Engineer: The target, a Rhodobacterales sulfurtransferase, is: MFNLKALFGTGLDAADAIEKHRNGTITVVDVRDLTEVRTSGLARGALHIPLSSLQKKADPKNPEFITDLHANACIALYCASGARSMAGKRILKKLGYQNVHNIGGLDHWRRAGGVVEAI

The starting minibinder is: MPLSVEEQIEIIIELIERSIEDQKLFMRMARESSDEDISPEGVRKMLKSMRENLQRYFERLFELLKERKKEKQ

Predicted structure:
């Protein structure tokens, strides 16, 4: 049985994330490897937390916790195409984050009008 | 320090390898099928993006391989 919520706007997409990001009401996270970010750049204002580090850095009990992940209730994840962001959403949900969205790949952010900056 | 052609080739190969790992990750998650947030639209967009990225990476690799050959001349 397919989940139809994304088809009717119950999920947040890249365009929604860009708007909320401009308003300061969403935290955007890039879960790609550093090599990818160096090659393509990073969505403006995004946190860069590779998927391999996400559980550690998103867990408030861990010394490496990134407090910026708690700046907003709403979190959007992107990667190259969406696969790692899907896994990252699962990780964050297991850690207790309740408002987490997979917005796909960097190309979806860019095509929706999102700014991408070289690092 | 600017990257050499050889270094750029290694980077593009790493990106291709990452794309393969992403496909394996998706297949594993699809096999588990417990995630209510997997939608047909989301899957379609993801698969299209994977194909487009991989195509661009291979085209870049071909460009770099040709450039490396010119440098040896």
């Amino acid at each position: 049985m397919f989940n139809l919520k994304a088809l009717f706007g119950t999920g947040l997409d890249a365009a929604d994330a860009i708007e909320k990001h401009r308003n300061g009401t969403i935290t955007v996270v890039d879960v790609r490897d550093l090599t990818e970010v160096r090659t393509s750049g990073l969505a403006r204002g995004a946190l860069h937390i590779p998927l391999s580090s996400l559980q550690k850095k998103a867990d408030p009990k861990n010394p490496e916790f990134i407090t910026d992940l708690h700046a907003n209730a709403c979190i959007a994840l992107y990667c190259a195409s969406g696969a790692r962001s899907m896994a990252g959403k699962r990780i964050l949900k297991k850690l207790g984050y309740q408002n987490v969205h997979n917005i796909g790949g960097l190309d979806h952010w860019r095509r929706a009008g999102g700014v991408v900056e070289a690092i | 320090m600017p990257l050499s052609v050889e270094e750029q080739i290694e980077i593009i190969i790493e990106l291709i390898e990452r794309s393969i790992e992403d496909q394996k990750l998706f297949m594993r998650m699809a096999r588990e099928s417990s995630d209510e947030d997997i939608s047909p639209e989301g899957v379609r967009k993801m698969l299209k993006s994977m194909r487009e990225n991989l195509q661009r990476y291979f085209e870049r690799l071909f460009e770099l391989l040709k450039e490396r050959k010119k440098e040896k001349q």

Where do they meet?

Analyst: The binder's first helix lies across target T35, E36 and T39 and the helix running from A83 to R90. A connecting loop reaches target M86 and K89, and the second helix covers target S81, near D107 and R111. Every structure and outcome here is a model's prediction, untested by experiment.

Engineer: The first step makes E32D and D37Y. Claim: this variant binds better than the starting design. Agree or disagree?

Analyst: Disagree; it is predicted to bind worse. Binder E32 and D37 form salt bridges with target R90 and K89, and both disappear. The shorter aspartate probably cannot reach, while the uncharged tyrosine only grazes target L7 and F8. The starting design remains the current lead.

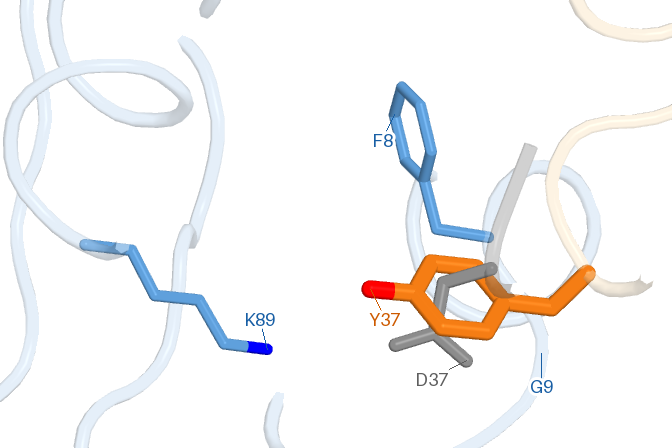
D37Y near target F8, G9 and K89, with the old binder overlaid on the new pose, the old side chain gray, the new orange and target residues blue. Throughout, dashed lines are the polar contacts of just the one model drawn; the text follows the consensus of the predictions, so the two can differ.

Engineer: Does L25V show enhanced affinity over the current lead?

Analyst: No, predicted affinity is greatly diminished. Binder L25 rests against target A83, R84 and A87, whereas valine leaves no reliable binding arrangement. Shorter and branched near the backbone, it likely underfills this patch and suits the helix less well.

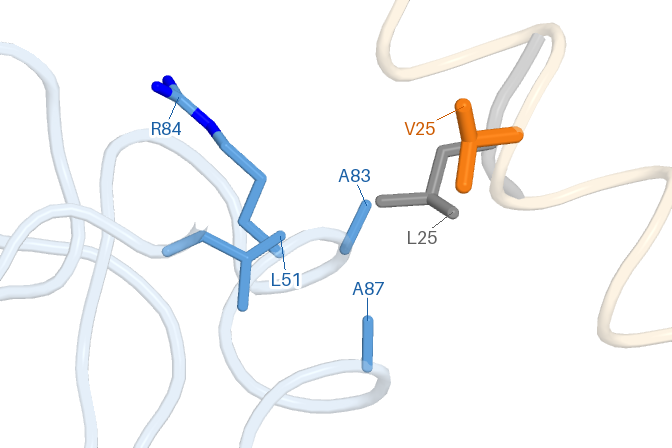
L25V beside target A83, R84 and A87.

Engineer: Suppose someone swaps in E6S. Is that an upgrade for binding?

Analyst: Yes, a predicted upgrade, and it becomes the current lead. Neither residue at this first-helix position touches the target consistently. Binder S49 gains a hydrogen bond to target S81, but the contacts don't explain how the substitution helps.

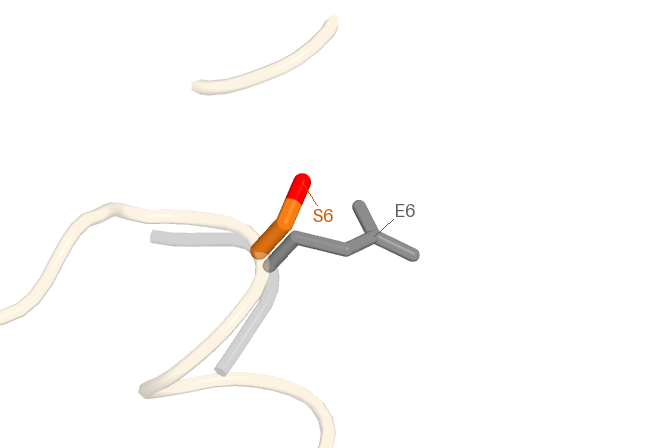
E6S, with no target residue close enough to draw.

Engineer: Could D22P, F26A, E41D and K45E together cost the binder some grip?

Analyst: Yes, the modelled grip loosens drastically, and placement becomes uncertain. In the lead, binder D22 pairs with target R84 and F26 covers target M86, while E41 and K45 lie near target F2 and F8, respectively. Proline could disrupt the first helix and alanine removes a large hydrophobic surface, but neither is tested alone.

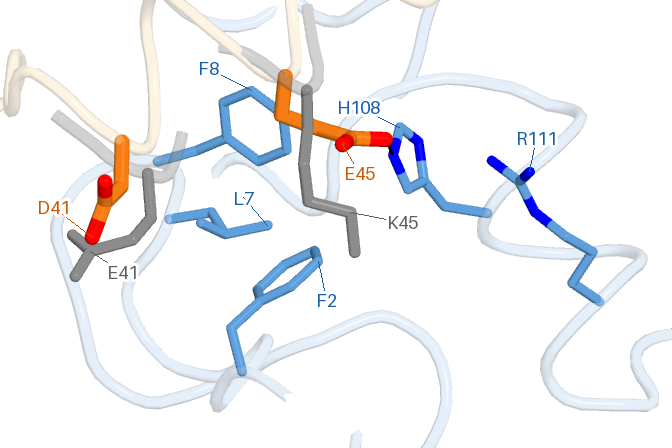
K45E and E41D with target F2, L7, F8, H108 and R111.

Engineer: Claim: I11M, D37I, M46D and S49G make a better binder. Agree or disagree?

Analyst: Disagree; the prediction is far worse, with no dependable docking. Binder I11 only skims target T35 and T39, but D37 pairs with target K89, M46 covers target S81 through A83, and S49 hydrogen-bonds to target S81 and D107. Losing those polar partners and putting a charge on an uncharged patch could both contribute.

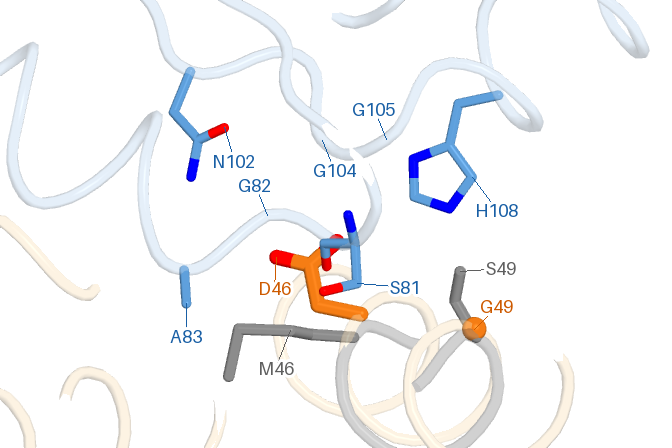
M46D and S49G near target S81, G82, A83 and H108.

Engineer: Does L15F enhance affinity?

Analyst: No, computed affinity is diminished. Binder L15 touches target E36, and phenylalanine adds T35 and T39. However, binder E14 loses its hydrogen bond to target T35, and binder R18 stops packing against target E36. The larger ring may displace its neighbors.

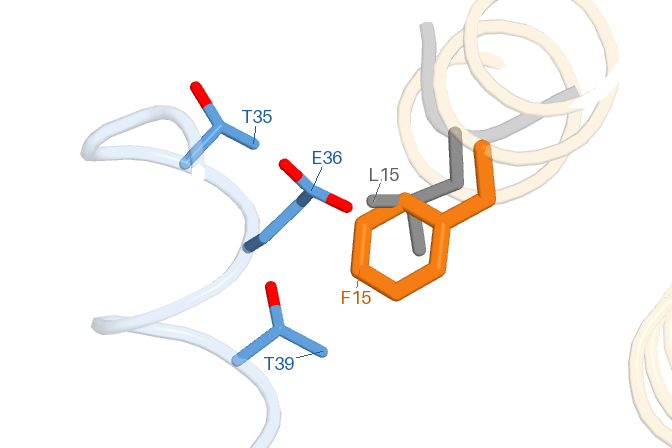
L15F against target T35, E36 and T39.

Engineer: Suppose L15F comes with M29N, E36M and E52G in the binder. An upgrade?

Analyst: No, a steep predicted downgrade. Binder M29 spans target M86, A87 and R90, while asparagine keeps only R90, adding a hydrogen bond. Glycine removes binder E52's salt bridge to target R111, and binder S49 loses its hydrogen bonds. The phenylalanine's wider contact and the new methionine's packing on target M86 apparently cannot compensate.

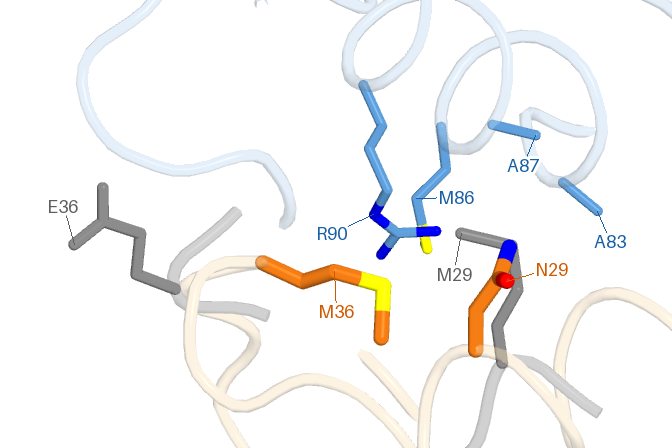
M29N and E36M near target M86, A87 and R90.

Engineer: Could K45R cost some grip?

Analyst: No, the expected grip stays about as before, so the lead stands. Lysine brushes target F8 and H108; arginine settles against target L4 and F8. Binder S49 loses its hydrogen bond to target S81, perhaps offsetting that gain.

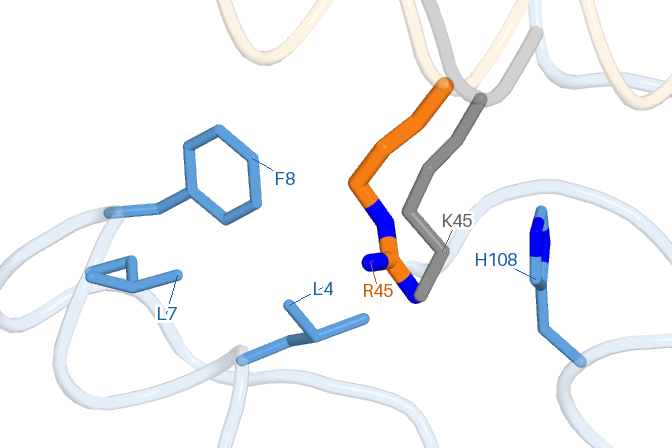
K45R with target L4, L7, F8 and H108.

Engineer: Claim: binder substitutions E36D and N53V improve on the current lead. Agree or disagree?

Analyst: Agree, the pair is predicted to bind better, and both carry forward. Loop position 36 has no lasting contact either way. Valine gives up binder N53's hydrogen bond to target S81 and makes only light contact. Binder S49 trades its earlier hydrogen bonds for one to target S81's backbone, and binder R56 gains a salt bridge with target D107. That rearrangement may explain the benefit.

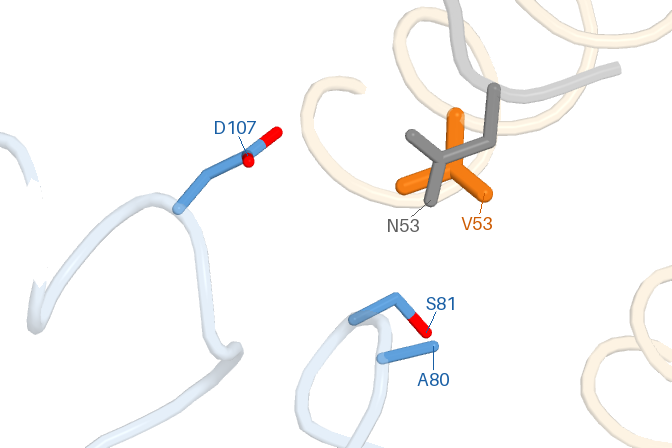
N53V near target A80, S81 and D107.

Engineer: Do R18Q and F26Y enhance affinity?

Analyst: No, predicted affinity falls sharply. Binder R18 pairs with target D33 and packs against E36 and R84; glutamine keeps only R84, though it removes a clash of positive charges there. Tyrosine still touches target M86, but its hydroxyl may be costly to bury. This step cannot separate the two effects.

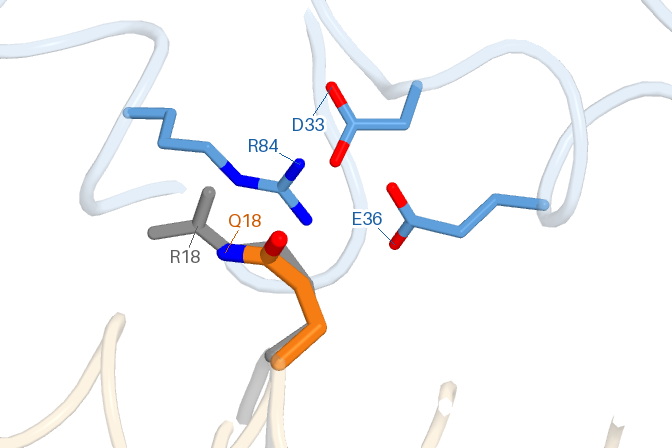
R18Q with target D33, E36 and R84.

Engineer: Suppose the loop takes D37M and I38V. An upgrade?

Analyst: No, a modelled downgrade. Methionine abandons the salt bridge with target K89 and finds no regular partner, while valine retains little of isoleucine's contact with target M86. As with tyrosine, losing the acid at binder position 37 is a plausible cause.

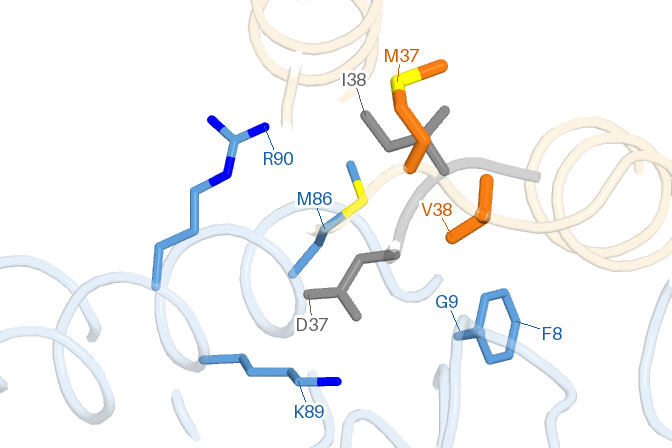
I38V and D37M near target M86, K89 and R90.

Engineer: Could L15R and D22H cost some grip?

Analyst: Yes, the predicted grip loosens severely, leaving no trustworthy complex. Binder L15 packs against target E36 and T39, and D22 pairs with target R84. Arginine replaces compact hydrophobic packing with a long charged chain, and histidine lacks the negative charge R84 attracts. Either could be responsible.

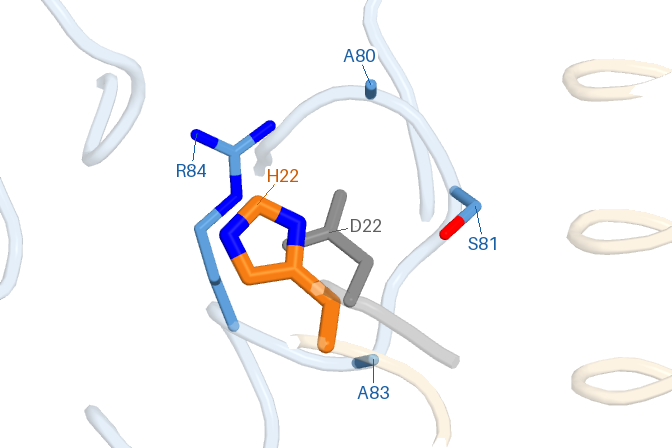
D22H near target S81, A83 and R84.

Engineer: Claim: R18K with D37R binds better. Agree or disagree?

Analyst: Disagree; it is expected to bind much worse. Lysine preserves the salt bridge with target D33, though it leaves R84. The new arginine loses the pairing with target K89 and brings positive charge toward a positive patch, making it the likelier culprit.

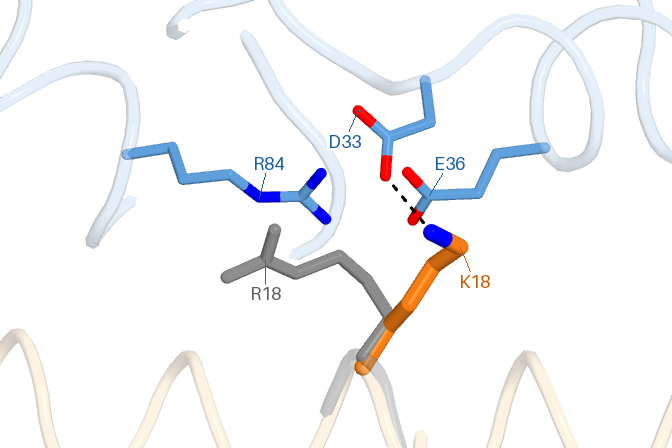
R18K with target D33, E36 and R84.

Engineer: Do R18W, M29V, E41Y and M50S enhance affinity?

Analyst: No, computed affinity drops heavily, and the binder has no convincing placement. Tryptophan puts bulk where binder R18 meets target D33, E36 and R84. Valine and serine shorten the methionines covering target M86 and S81, respectively, while binder E41 only brushes target F2 beforehand. Crowding and lost packing are both possible.

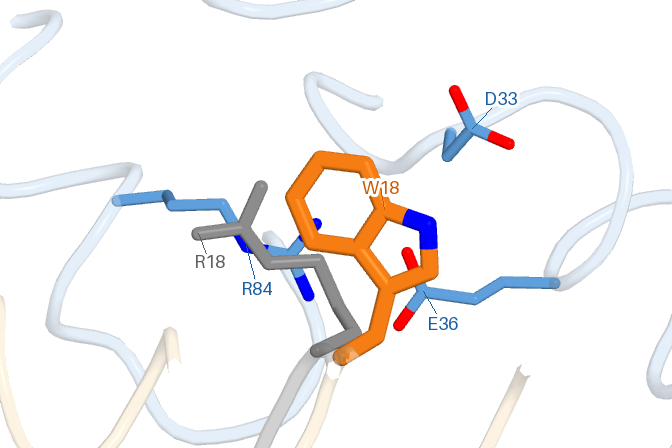
R18W with target D33, E36 and R84.

Engineer: Suppose someone swaps in D37E alone. An upgrade?

Analyst: No, the prediction is more of a wash, and the lead stays. The longer acid trades target K89 for a salt bridge with R90 and packs against M86, apparently an even exchange.

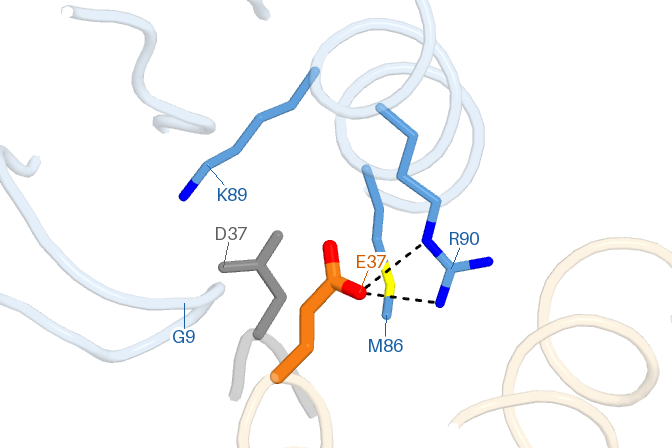
D37E near target M86, K89 and R90.

Engineer: Could R18Q, S33G, D37E and I38T together cost some grip?

Analyst: No, the predicted grip tightens, and all four carry forward. Binder E37 keeps the salt bridge with target K89 while adding packing on F8 and M86 and a hydrogen bond to N102. Binder G33 now grazes target R90, and T38 largely releases target M86, which binder D35 picks up. Glycine may let the loop resettle, although no single substitution can take credit. Binder Q18 again touches only target R84, so losing the D33 pairing is tolerable here, which casts suspicion on F26Y in the earlier pair.

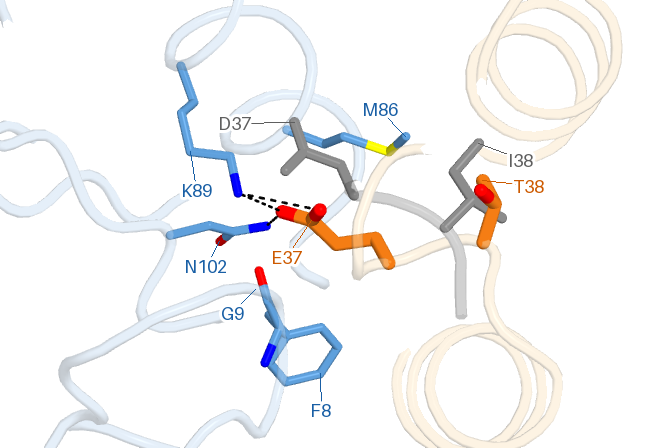
D37E and I38T near target F8, M86, K89 and N102, with the old binder overlaid on the new pose.

Engineer: Which design is best overall?

Analyst: This one, combining E6S, R18Q, S33G, E36D, D37E, I38T and N53V. It is predicted to bind far better than the start, with a confidently modelled interface.

Its sequence is: MPLSVSEQIEIIIELIEQSIEDQKLFMRMAREGSDDETSPEGVRKMLKSMREVLQRYFERLFELLKERKKEKQ

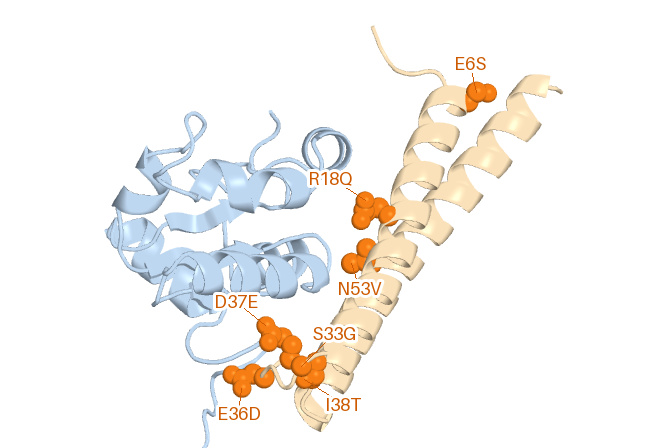
The final complex, with the target pale blue, the binder pale orange and side chains differing from the start as orange spheres.

Engineer: What does this target want from a binder?

Analyst: The predictions favor hydrophobic coverage of target S81 through A87 by binder L25, F26, M29, M46 and M50, with leucine at binder 15 against target E36 and T39. Charged partners surround that center: binder D22 meets target R84, binder E32 and D35 meet target R90, binder E37 meets target K89, binder E52 meets target R111, and binder R56 meets target D107. Binder S49 supplies a hydrogen bond to target S81's backbone.

Binder positions 18, 38, 45 and 53 tolerate some change. The clearest things to avoid are valine at 25 and phenylalanine at 15, each unfavorable alone. Combined substitutions also argue, less directly, against removing the acids at 22 and 37, shortening the interface methionines, or replacing F26.